Antibody Fv variants against the small subunit of acetolactate synthase II

The target is the acetolactate synthase isozyme II small subunit (AHAS-II) from Gammaproteobacteria.

Target sequence (residues cited without a prefix): MQRYDLTLKAEKRPETLERILRVVRHRGFEVLTLNAQNCGNQFEITLSVQSERAIELLTYQLSKLIDVTVIE

Starting Fv, numbered sequentially along the heavy (H:) and light (L:) chains: VH: QVQLVQSGAEVKKPGASVKVSCKASGYTFTYAYYNWMRQAPGQGLEWMGWIEPNKVVTKYADKFQGRVTFTLDTSISTAYMELSRLRSDDTAVYYCARRTLSTSYFDYWGQGTLVTVSS VL: DVVMTQSPLSLPVTLGQPASISCRSSQSLPEYLLKRKFHWYLQKPGQSPQLLIYKVSNRASGVPDRFSGSGSGTDFTLKISRVEAEDVGVYYCMQSSNFTWTFGQGTKLEIK

All structures and binding outcomes here are computed predictions, not assay measurements.

In round 1, carrying H:Y31G, H:Y33G and H:N54L, the binder is predicted to attach less firmly than its parent, the best design so far. The variant has no reliable pose. In the parent's CDR-H1, H:Tyr31 packs against Glu56 and Tyr60, while H:Tyr33 meets Val70 and hydrogen bonds to the Ile71 backbone. Glycine removes both rings, and leucine cannot make the hydrogen bond from H:Asn54 in CDR-H2 to Ser63.

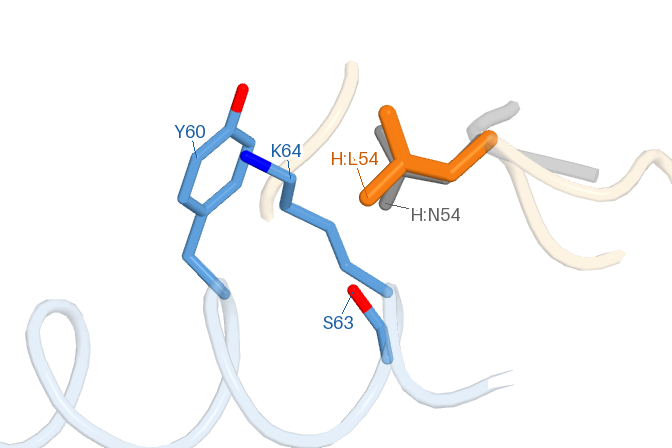
H:N54L near Tyr60, Ser63 and Lys64, with the old side chain gray, the new one orange and target residues blue. The close-ups each come from a single predicted structure, whose polar contacts are dashed; some don't hold up in repeat predictions, and the text doesn't count them.

In round 2, under H:S104H and L:Y32H, the modelled interface becomes much weaker. H:Ser104 in CDR-H3 normally rests against Glu72, and L:Tyr32 in CDR-L1 against Thr46. Histidine may be too bulky beside Glu72, though its placement is uncertain.

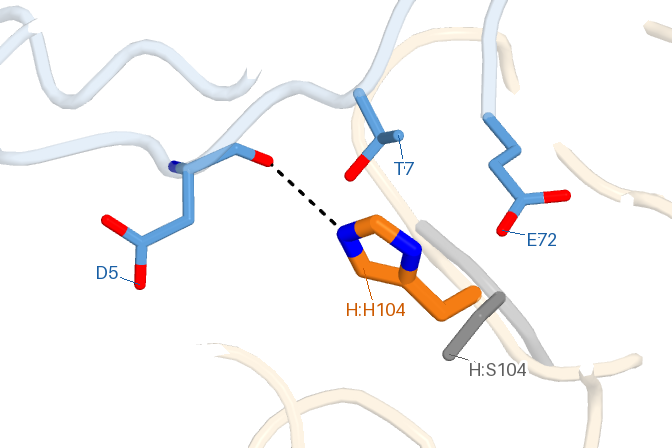
H:S104H with Asp5, Thr7 and Glu72 of the target.

If we introduce H:L101V and L:S96E in round 3, we see much looser predicted binding, with no dependable pose. Valine shortens the CDR-H3 side chain that meets Thr59 and Ile71. Glutamate replaces a CDR-L3 hydroxyl that hydrogen bonds to Glu72, probably setting like charges against each other.

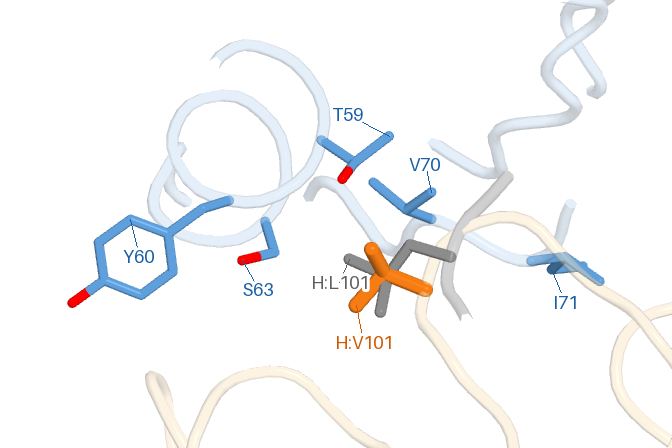
H:L101V with Thr59, Ser63 and Ile71 of the target.

From what the model says of round 4, H:L101H with H:S104G likely diminishes binding greatly. A polar ring replaces the leucine against Thr59 and Ile71, and the serine side chain against Glu72 disappears. The new geometry is unresolved, and either mutation could be responsible.

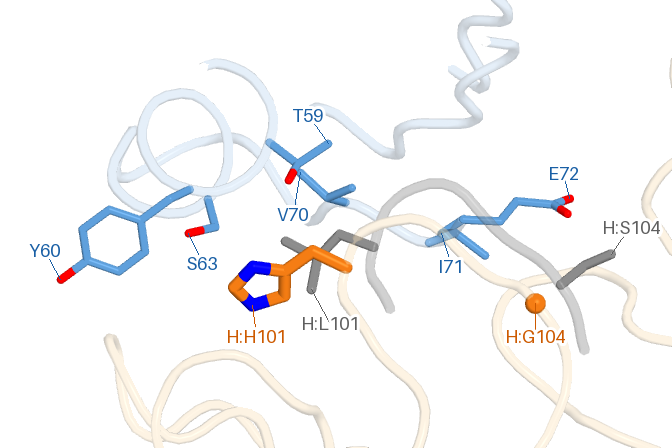
H:L101H and H:S104G with Thr59, Ile71 and Glu72 of the target.

Carrying H:W50F and L:S96A in round 5, the binder is expected to attach less firmly. It cannot be placed with confidence, but phenylalanine may cover Val70 less fully than H:Trp50 of CDR-H2 does, and alanine lacks the hydroxyl that bonds to Glu72.

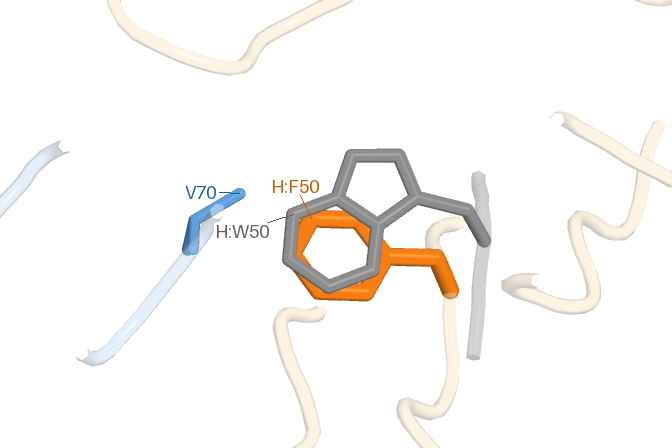
H:W50F beside the target's Val70.

Under H:V57H and H:S104H in round 6, the predicted interface becomes much weaker, and its contacts are uncertain. In the parent, H:Val57 of CDR-H2 only grazes Thr69. Histidine at H:104 recurs from round 2, which suggests crowding at Glu72, although neither round isolates it.

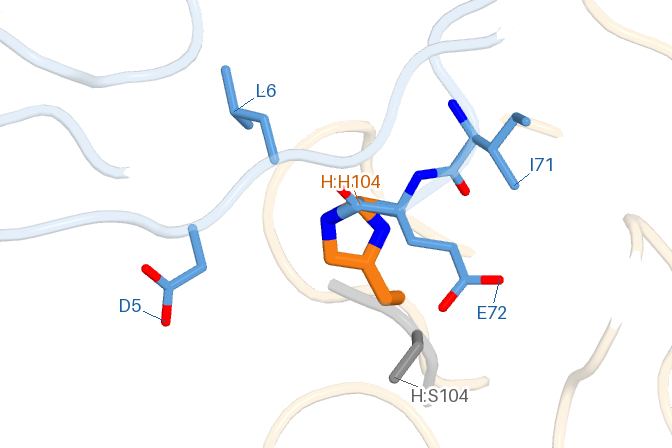
H:S104H with Asp5, Leu6, Ile71 and Glu72 of the target.

If we introduce H:V57L and H:T100L in round 7, we see tighter predicted binding. The longer H:Leu57 settles against Thr69, which valine scarcely reaches. In CDR-H3, H:Leu100 brushes Glu56, where threonine has no consistent contact, and H:Thr30 now meets Tyr60. Added nonpolar contact plausibly explains the gain, and both mutations pass into the new parent.

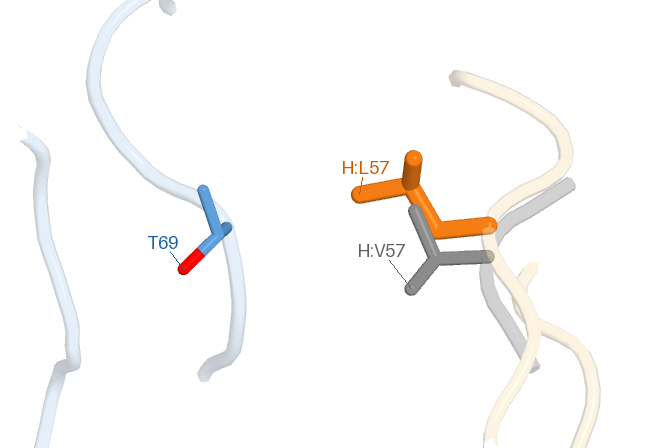
H:V57L beside the target's Thr69.

According to the model, round 8's H:K55N with H:R99K likely diminishes binding. H:Lys55 in CDR-H2 hydrogen bonds to the backbone of Ser63, Leu65 and Val68, where a helix runs into a loop, and the shorter asparagine misses Val68. H:Arg99 in CDR-H3 bonds to the Ile71 backbone and lies against Glu72, whereas lysine only skims that strand. H:Leu101 also loses Ile71. Reach and hydrogen bond geometry appear to matter here.

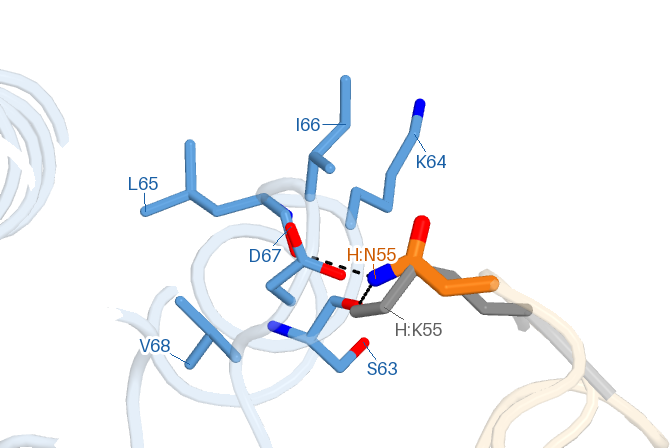
H:K55N with the target's Ser63 through Val68.

Carrying H:Y31K and H:Y33D in round 9, the binder is predicted to attach far less firmly, and no clear pose emerges. Lysine replaces the ring against Glu56 and Tyr60, while aspartate is probably too short to reproduce tyrosine's bond to the Ile71 backbone.

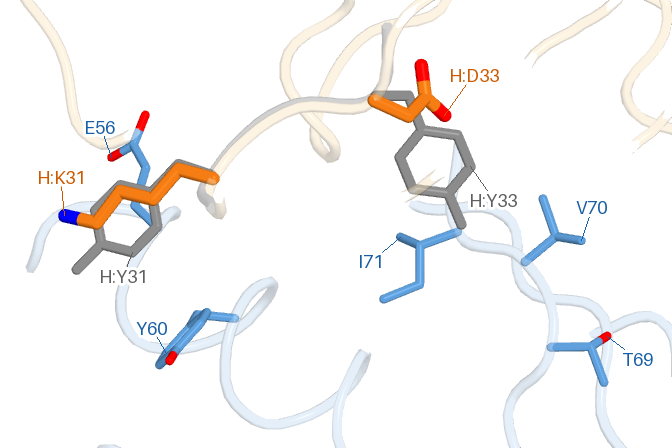
H:Y31K and H:Y33D with Glu56, Tyr60, Val70 and Ile71 of the target.

Under H:Y31F, H:L101S and L:R36Q in round 10, the computed interface becomes stronger, and this variant becomes the parent. H:Phe31 keeps the packing on Glu56 and Tyr60. H:Ser101 only grazes Thr59, Ile71 and Glu72, and L:Gln36 in CDR-L1 gives up arginine's contacts with Asp5 and Thr7. These local changes do not explain the gain. It may come from neighbours, since L:Lys37 now bonds to Thr7 and packs against Glu72, and H:Tyr33 regains contact with Val70.

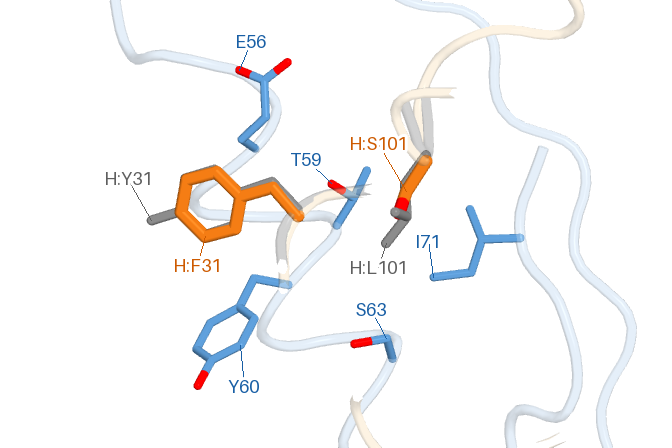
H:L101S and H:Y31F with Glu56, Thr59, Tyr60 and Ile71 of the target.

If we introduce H:F31Y, H:K55I and H:S102F in round 11, predicted binding is much looser, with no trustworthy pose. Tyrosine at H:31 suits earlier parents, so suspicion falls on the other mutations. Isoleucine cannot make lysine's hydrogen bonds to the target backbone, and phenylalanine may overfill the space where H:Ser102 of CDR-H3 meets the target's Ile55.

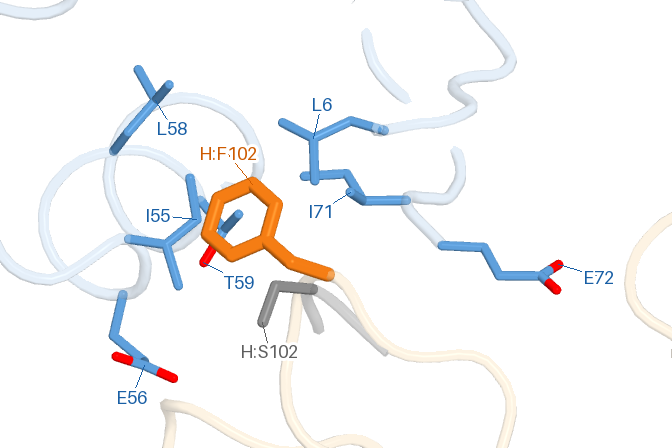
H:S102F, laid onto the parent's pose, with Ile55, Leu58 and Thr59 of the target.

From what the model says of round 12, H:Y33V with L:S96L likely diminishes binding sharply. The new contacts are unknown, but neither side chain can hydrogen bond, so the links to the Ile71 backbone and Glu72 are presumably lost.

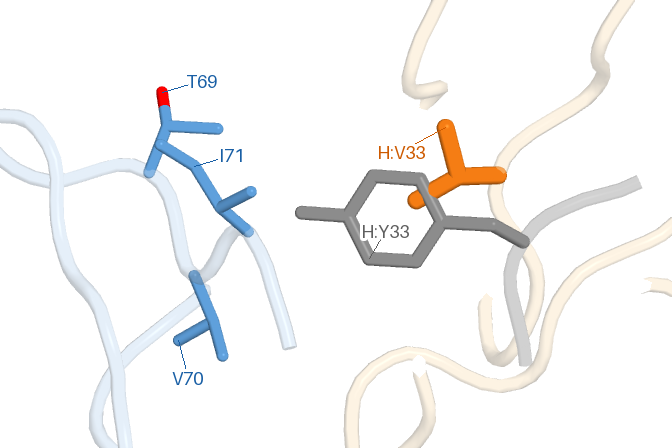
H:Y33V with Thr69, Val70 and Ile71 of the target.

Carrying H:Y33K, H:S101Y and L:S96N in round 13, the binder is expected to attach far less firmly. The ring on Val70 goes, a bulky one replaces serine near Thr59, and Glu72's hydrogen bond partner lengthens. Without a settled pose, poor fit is only an inference.

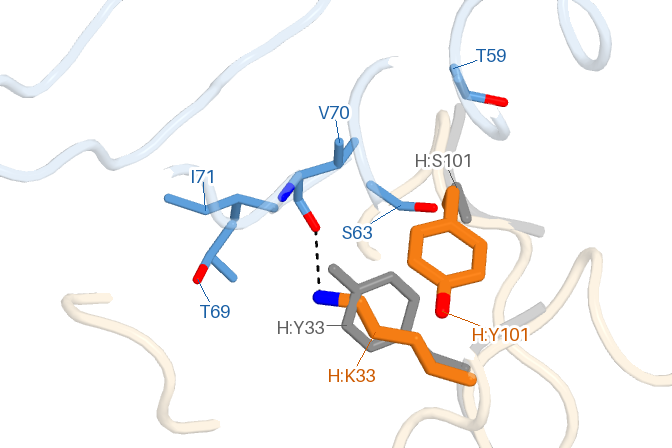
H:S101Y and H:Y33K with Thr59, Ser63, Val70 and Ile71 of the target.

Under H:N54Y, H:S104N and L:Y32T in round 14, the modelled interface becomes much weaker. H:Tyr54 lies against Tyr60 and Lys64 but drops the Ser63 hydrogen bond, H:Asn104 hardly meets Glu72, and L:Thr32 loses Thr46. Although H:Ser101 gains a bond to Thr59, L:Lys37 loses its Thr7 bond and Glu72 packing. Loosening along the target's strands may outweigh the additions on the helix.

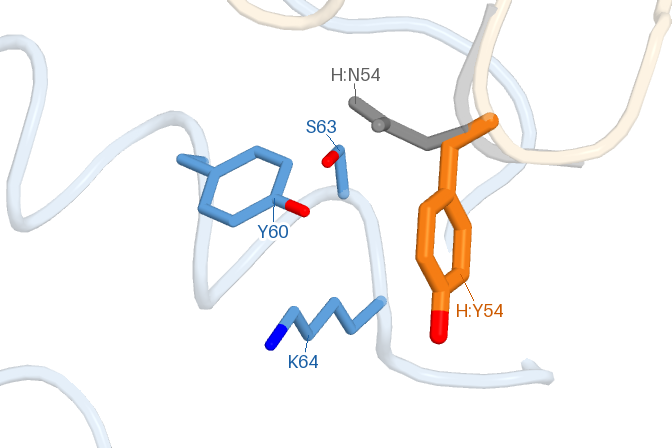
H:N54Y with Tyr60, Ser63 and Lys64 of the target.

If we introduce H:N54S and H:S101W in round 15, we see much looser predicted binding. H:Ser54 bonds to Ser63 but leaves Tyr60, and H:Trp101 presses against Thr59, Ser63 and Ile71. Elsewhere, H:Thr30 loses Tyr60 and L:Phe99 loses Leu8. The large indole may wedge the partners apart despite its own added contacts.

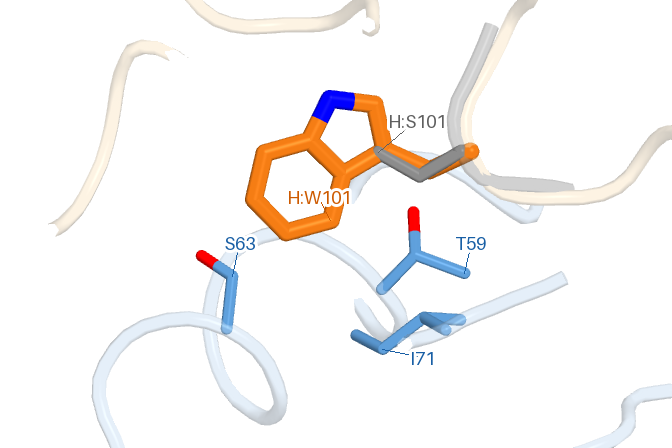
H:S101W with Thr59, Ser63 and Ile71 of the target.

By the model's account, round 16's L:S96E with L:F99N likely diminishes binding greatly. In the parent, L:Phe99 of CDR-L3 spans Thr7, Leu8, Lys9, Val70 and Glu72. The variant's pose is uncertain, but a small amide is unlikely to cover that surface, and glutamate again risks repelling Glu72.

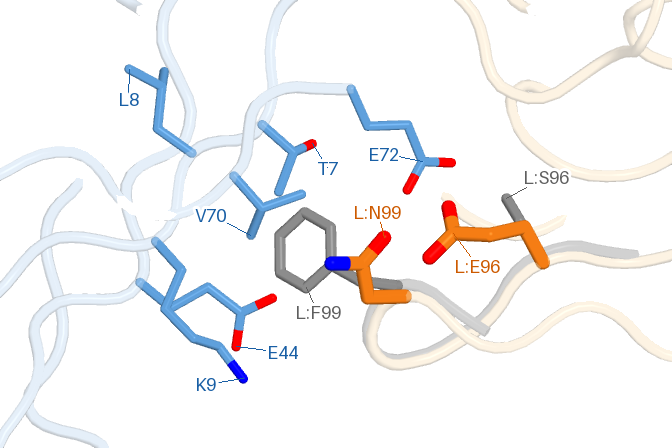
L:F99N and L:S96E, laid onto the parent's pose, with Thr7, Lys9, Val70 and Glu72 of the target.

Carrying H:R99W and L:Y32T in round 17, the binder is predicted to attach far less firmly and finds no convincing orientation. Rigid tryptophan probably cannot reproduce arginine's bond to the Ile71 backbone, and it removes a positive charge beside Glu72. Threonine may again forfeit Thr46.

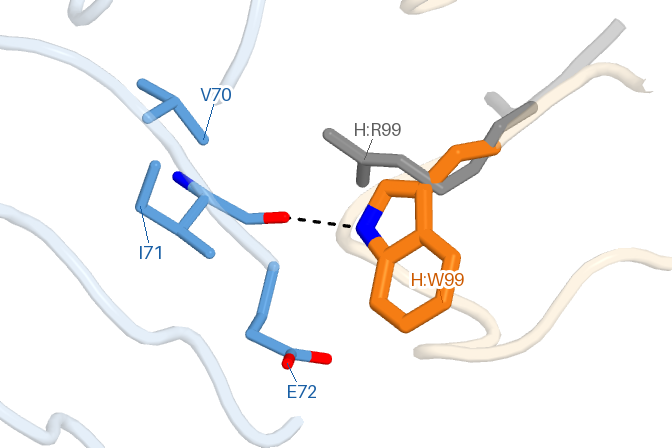
H:R99W with Val70, Ile71 and Glu72 of the target.

Under H:F31Y and H:N54V in round 18, the predicted interface becomes much stronger, and both mutations are kept. H:Tyr31 meets Glu56 and Tyr60 just as phenylalanine does. H:Val54 exchanges asparagine's Ser63 hydrogen bond for packing across Tyr60, Ser63 and Lys64. A compact, branched side chain seems to fit this helix face, though the restored tyrosine may also contribute.

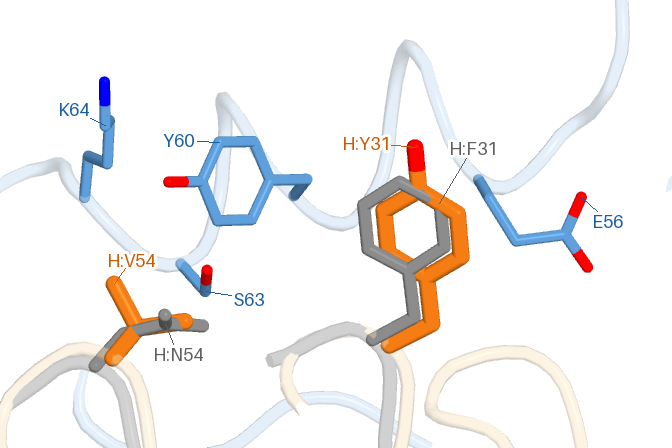
H:N54V and H:F31Y with Glu56, Tyr60, Ser63 and Lys64 of the target.

The round 18 variant is the best overall, with far better predicted binding than the start. It carries H:N54V, H:V57L, H:T100L, H:L101S and L:R36Q. In its confidently modelled interface, H:Ser101 rests against Thr59 and L:Gln36 hydrogen bonds to Asp5.

Final Fv sequence: VH: QVQLVQSGAEVKKPGASVKVSCKASGYTFTYAYYNWMRQAPGQGLEWMGWIEPVKVLTKYADKFQGRVTFTLDTSISTAYMELSRLRSDDTAVYYCARRLSSTSYFDYWGQGTLVTVSS VL: DVVMTQSPLSLPVTLGQPASISCRSSQSLPEYLLKQKFHWYLQKPGQSPQLLIYKVSNRASGVPDRFSGSGSGTDFTLKISRVEAEDVGVYYCMQSSNFTWTFGQGTKLEIK

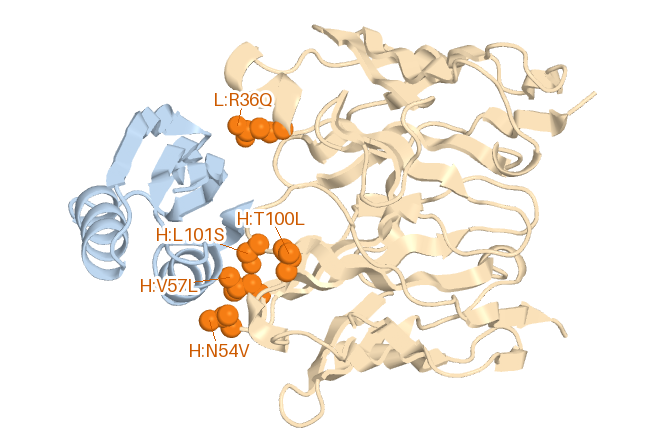
The final complex, with the target pale blue, the binder pale orange and side chains that differ from the start as orange spheres.

The predictions favor a binder that holds both the target's last strand and its nearby helix. On the strand, they favor long hydrogen bonding side chains at the Ile71 backbone (H:Tyr33, H:Arg99), aromatic cover for Val70 (H:Trp50, L:Phe99) and leucine at H:57 against Thr69. Glu72 is best served by small hydroxyl residues at L:96 and H:104, with packing from L:Trp101 and a salt bridge from L:Lys37. Along the helix, they favor an aromatic ring at H:31, compact valine at H:54, small residues at H:101 and H:102, and lysine at H:55 to reach the backbone at the helix end.

Variants fare worse in the predictions when they strip out those aromatic rings, replace H:Lys55 or H:Arg99, put an acid beside Glu72, or add rings at H:101, H:102 or H:104. Every round combines mutations, so each single-position preference remains an inference.